Q: The target is a DUF192 domain-containing protein from Candidatus Jorgensenbacteria.

Target sequence: MRVARAFNKTKNTLVSQNVLLLETIKEKTKGMLAFREPRAVYFETRWGIYTFGMKFAIDIAVLNNGGEIIAIRKNMKPRRLFFWNPKFKKVLELPAGSAIELGNEICISP

Starting minibinder: QKKIEGIEIEVDSEDPAIEMLSFILAQLLWALNQGDERMTKFFAKNVIKFAEAVENGEDHEKVFEQFLIDKKKLEEEVDKEN

Folding the sequences together gives this model.
């Protein structure tokens, strides 16, 4: 399981030192729900996400190929669904209160 | 439609089966709205399959997990086409 760094180039700030790059099919289908504690994760999916079974809120960013946030939800509570334009598949899930905004360019590097 | 970047939906139910069904159903509606025939058919089939599992007392959690796996595989097949 690989780990990467997420950096907000627009704000020149570190978003997370330890973004977990999800690899298995089980992990990719669940995102942060595959883990019992809040942690930054990255995975690809197109047809929405859910927060069923979570005990905490999260921040969600959907990125285009250039790393720009094209859809965002801050402090998304449990028992929610979130959908976006499915031509985009790059999903960054973060603990609530992360330093991201719509339109920010996020660099994810090992 | 006022929102253009995404849609958030609250599912006000404590029943896991209702939550799971709601997600599959919402995906069906979203795929239909996006004009994606392949995904619309995939989600429609799985709404029926999941509902039948619940009615028949099957392990609907396992059925839902298989749906998620099948969805991911289909998404990856579409990605290879592009």

A: Every structure and outcome here comes from computational prediction, and none from a laboratory measurement.

Q: What happens when the binder takes the swaps I7V and E19Q?

A: The design ranks far better and becomes the template. Valine keeps strand position 7's backbone hydrogen bond with the target's F83. Glutamine, like the glutamate before it, lies against the target's F52. Removing a charge beside that ring may help, but the contacts explain little, and a few nearby ones even disappear.

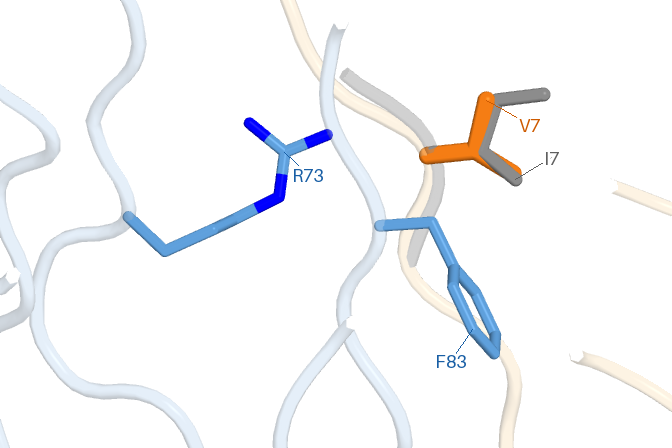
I7V near the target's R73 and F83, with the old side chain gray, the new one orange and target residues blue. Each close-up shows one of several predicted models, with close polar atoms joined by dashes; the description keeps to bonds found in a majority of the models.

Q: How about E8R with Q34D?

A: Predicted affinity decreases sharply, so the template stays. The binder's E8 forms salt bridges with the target's R73 and R80 and touches M76. Arginine puts positive charge beside those same arginines, a likely source of repulsion. The binder's D34 keeps glutamine's contact with the target's P86 and adds W47, but its share in the outcome is unknown.

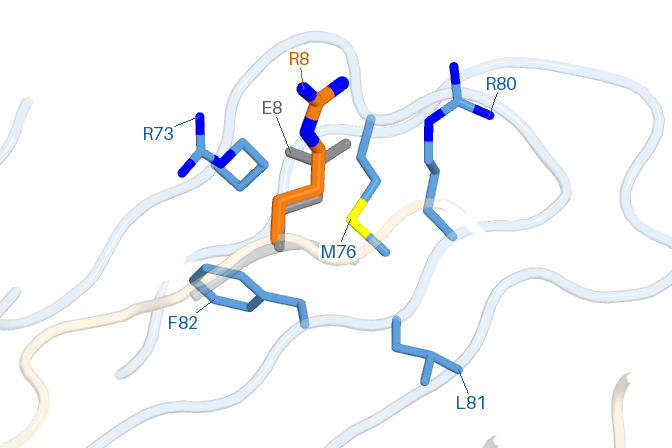
E8R among the target's R73, M76 and R80.

Q: What do K72Y and V78E do on the binder's third helix?

A: They are predicted to stabilize the complex, and both join the template. Lysine at 72 sits uncomfortably near the target's positive K28, whereas tyrosine rests against I25 and K28 without that charge. Valine at 78 has no lasting contact, while glutamate forms a salt bridge with the target's R46 and a hydrogen bond to W47. Either could account for the gain.

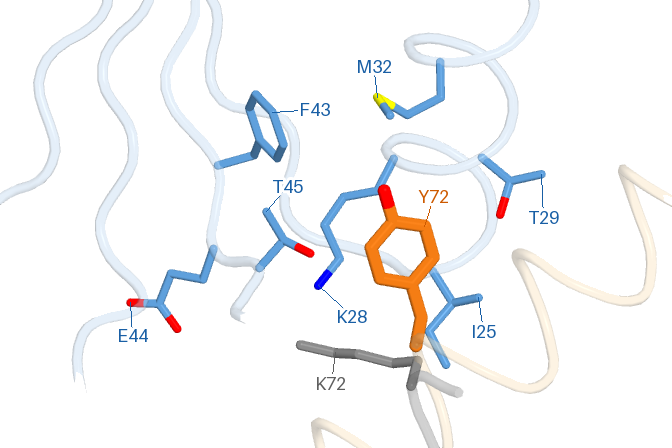
K72Y beside the target's I25 and K28.

Q: And K73E with E78V?

A: The ranking is about the same, and the template is kept. Binder position 73 touches the target's I25 with either charge. Returning to valine at 78 gives up the links to the target's R46 and W47, and the binder's E75 loses some hydrogen bonds too. Unless K73E compensates, this suggests that K72Y matters more than V78E in the previous round.

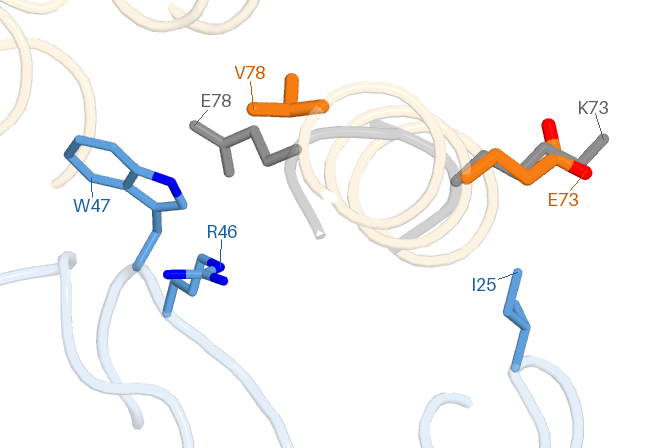
E78V and K73E with the target's I25, R46 and W47.

Q: What comes of E8F and M39L?

A: This pair ranks far worse and is dropped. Phenylalanine at 8 still touches the target's R73, M76 and R80 but cannot form salt bridges. Leucine at 39 meets the target's W47 as methionine does. The missing negative charge is the likelier cause, though the binder's E14 also loses its salt bridge to the target's R79.

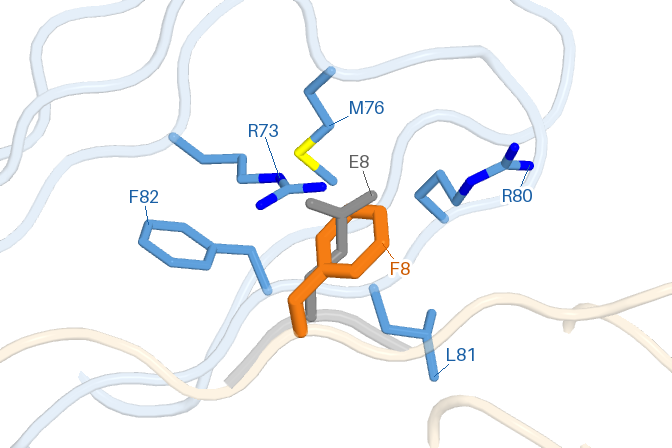
E8F against the target's R73, M76 and R80.

Q: How does the template respond to V7I and F23Y?

A: Predicted affinity holds roughly steady, and neither swap is kept. On the first helix, tyrosine at 23 retains phenylalanine's contacts with the target's G48, I49, Y50 and L81, losing F83 but adding a hydrogen bond to the G48 backbone. Isoleucine at 7 preserves the strand pairing. Restoring it with no evident cost hints that E19Q drives the first round's gain, although F23Y could mask a loss.

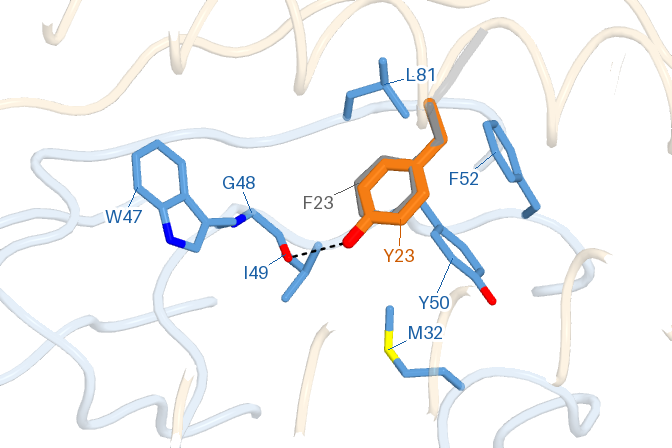
F23Y near the target's G48, I49, Y50 and L81.

Q: What about E8D with F23L?

A: They are predicted to destabilize the complex, so the template stands. Aspartate at 8 keeps the salt bridges to the target's R73 and R80 but no longer reaches M76. Leucine at 23 touches the target's Y50, F52 and L81, letting go of G48, I49 and F83. Both side chains are smaller, and poorer filling at either site could be responsible.

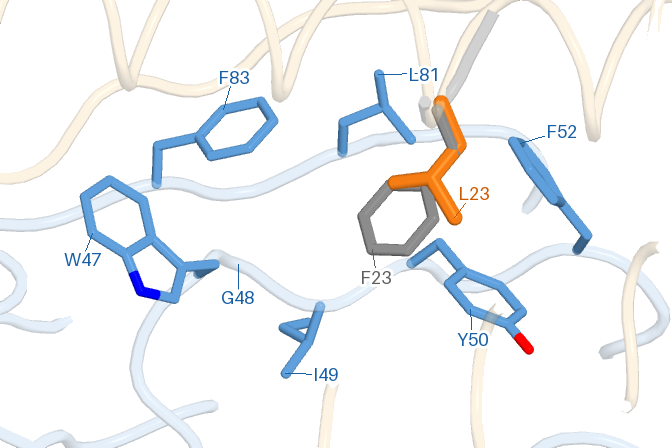
F23L among the target's Y50, F52, L81 and F83.

Q: How do F43S and E76L fare?

A: The design ranks about level with the template, which remains. Serine at 43, on the second helix, gives up phenylalanine's contact with the target's W47, while position 76 touches the target's I25 as either glutamate or leucine. Other binder residues still surround W47, which may make that phenylalanine dispensable.

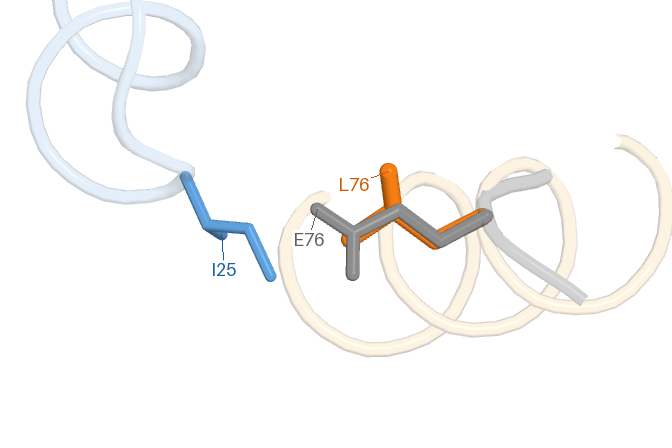
E76L next to the target's I25.

Q: What follows from Q19P and E75Q?

A: A large decrease in predicted affinity, and both are discarded. Proline at 19 still meets the target's F52 and adds Y50, but it lacks a backbone NH and may disturb the first helix. The binder's E75 hydrogen-bonds to the target's T45 and the backbone of R46 and W47. Glutamine keeps R46 and shifts toward E44, losing T45 and W47. Either disruption could be costly.

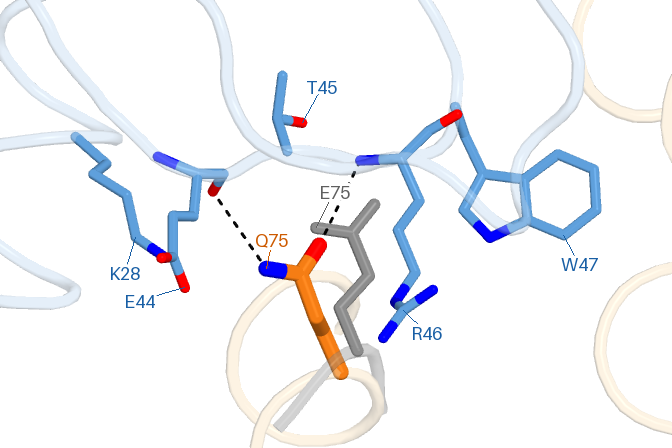
E75Q by the target's E44, T45, R46 and W47.

Q: And D36S with Y72L?

A: Predicted stability is essentially unchanged, and so is the template. Loop position 36 touches the target's W47 with either residue. Leucine at 72 keeps tyrosine's contacts with the target's I25 and K28 and adds M32. This site seems to suit a bulky, uncharged side chain, with or without a ring.

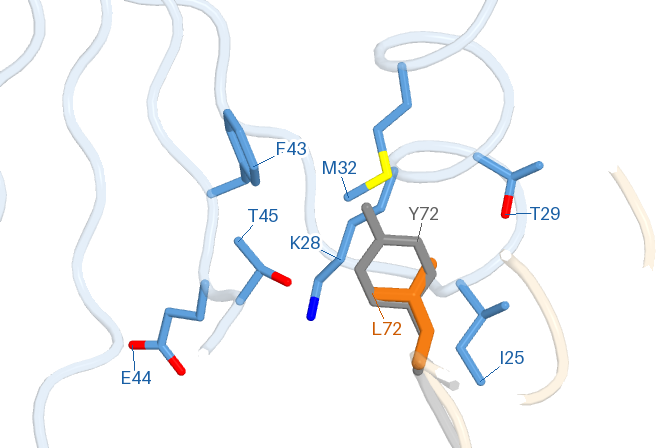
Y72L with the target's I25, K28 and M32.

Q: What is the effect of D12E and Q19I?

A: They rank far worse and are left behind. Loop position 12 goes from grazing the target's R79 to having no consistent partner, while isoleucine at 19 still touches the target's F52. The bigger change is at the binder's V11, which loses the target's F52 and L81 and its backbone bond with R79. That end of the strand appears to come loose, though which swap causes it is unclear.

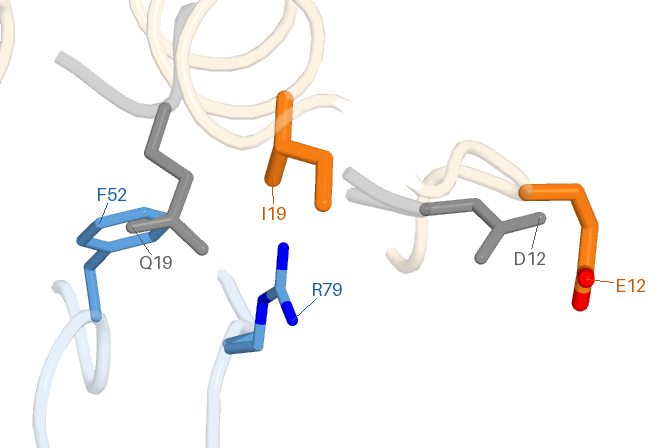
Q19I and D12E near the target's F52 and R79.

Q: How about V11R and Q34N?

A: Predicted affinity decreases, and the template holds. Arginine at 11 keeps the backbone bond with the target's R79 but loses valine's hydrophobic contacts with F52 and L81, a patch that probably suits a charge poorly. Asparagine at 34 retains the target's P86 and loses W47, which may contribute.

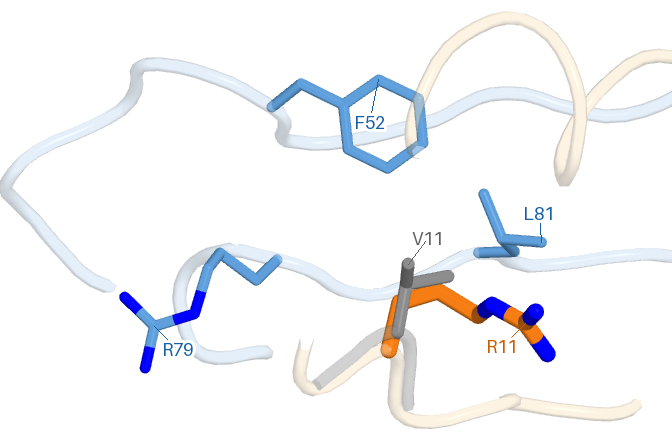
V11R beside the target's F52, R79 and L81.

Q: What do E10Y and Q27E bring?

A: No real change in ranking, so neither is adopted. Tyrosine at 10 trades a salt bridge with the target's R80 for a hydrogen bond to R79, lying along both arginines, and the binder's D12 gains a salt bridge with R79. Glutamate at 27 stays against the target's F83 but loses the hydrogen bond to the W47 backbone. Gains and losses may cancel.

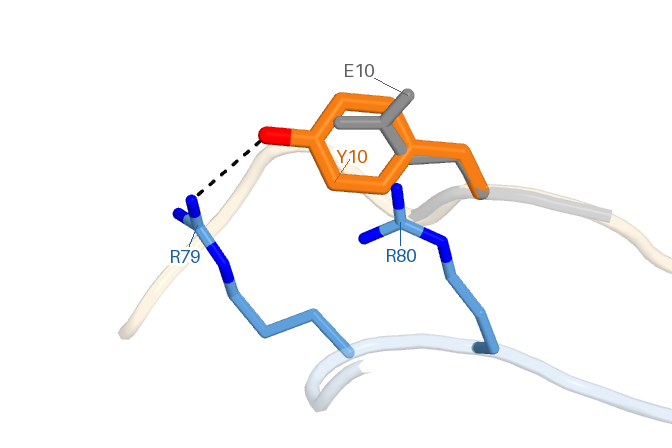
E10Y alongside the target's R79 and R80.

Q: And V11D with E78Q?

A: The pair is predicted to destabilize the complex and is set aside. Aspartate at 11 keeps the backbone pairing and hydrogen-bonds to the target's Y50, but leaves F52 and L81, just as arginine does. Glutamine at 78 keeps the bond to the target's W47 without the R46 salt bridge. Since an earlier round tolerates losing that bridge, position 11 is the stronger suspect.

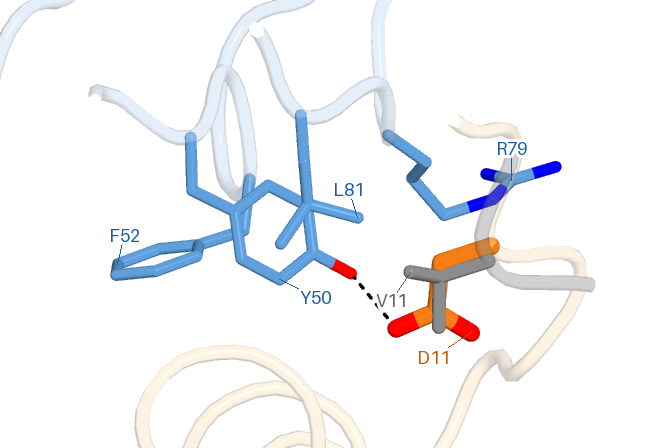
V11D among the target's Y50, F52, R79 and L81.

Q: What happens with I9Y and E65L?

A: Predicted affinity stays about where it is, and the template carries on. Tyrosine at 9 preserves isoleucine's backbone bond with the target's L81 and its contacts with L81 and F83, so a ring apparently fits there. On the third helix, position 65 moves from the target's L33 to T29, and the binder's F64 and L68 also lose L33.

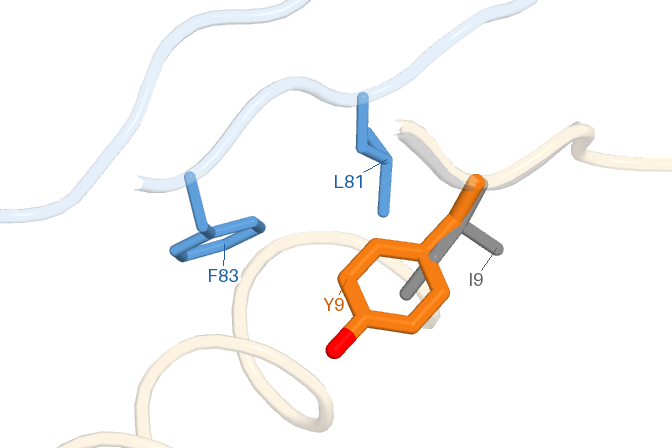
I9Y against the target's L81 and F83.

Q: How do G6E and W30F turn out?

A: The design ranks better and becomes the template. Glycine at 6 only brushes the target, whereas glutamate forms a salt bridge with its R73 and leans on W84. Phenylalanine at 30 loses tryptophan's hydrogen bond to the target's W84 backbone but keeps touching W47, F83 and W84 and adds P86. The binder's E5 also gains backbone pairing with the target's N85. The extended pairing and added salt bridge plausibly help, but neither swap is tested alone.

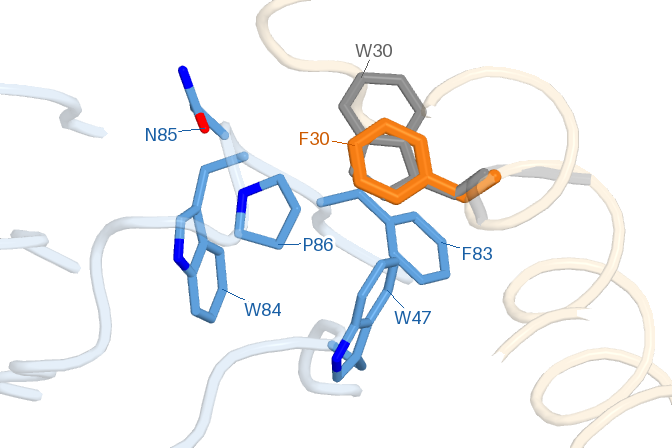
W30F among the target's W47, F83, W84 and P86.

Q: Which design is best overall?

A: This latest template, carrying G6E, I7V, E19Q, W30F, K72Y and V78E. It ranks far better than the start, and its interface is predicted with confidence.

Final sequence: QKKIEEVEIEVDSEDPAIQMLSFILAQLLFALNQGDERMTKFFAKNVIKFAEAVENGEDHEKVFEQFLIDKYKLEEEEDKEN

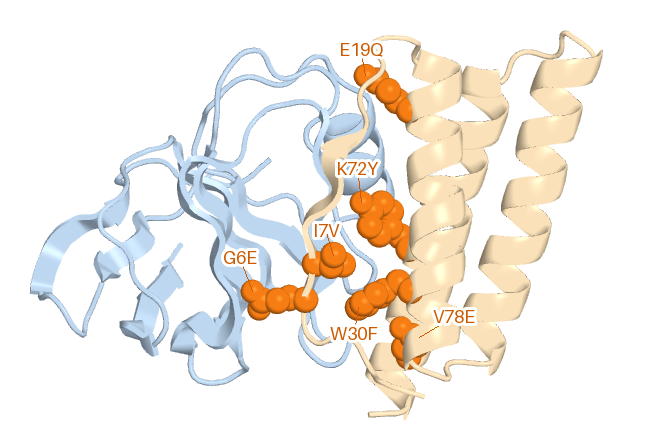
The final complex, with the target pale blue, the binder pale orange and side chains that differ from the start as orange spheres.

Q: What does this target want from a binder?

A: With swaps always paired, each position's role is an inference. The predictions favor a binder strand, around positions 5 to 11, whose backbone pairs with the target's R79, L81, F83 and N85. They favor glutamate at 8, and perhaps 6, facing the target's arginines, and nonpolar side chains at 9 and 11 over its F52, L81 and F83.

On the binder's first helix, they favor glutamine at 19 and aromatic rings at 23 and 30, against the target's surface around Y50, F83 and W47. On the third, they favor a bulky uncharged residue at 72 by the target's I25 and K28, and glutamate at 75 for its T45 to W47 loop. Glutamate at 78 seems optional.

The changes to avoid, going by the lower-ranked designs, are removing or reversing the charge at binder position 8, placing either charge at 11, and putting proline or isoleucine at 19. Shortening the side chains at 8, 23 or 34 and altering 12 or 75 also call for caution.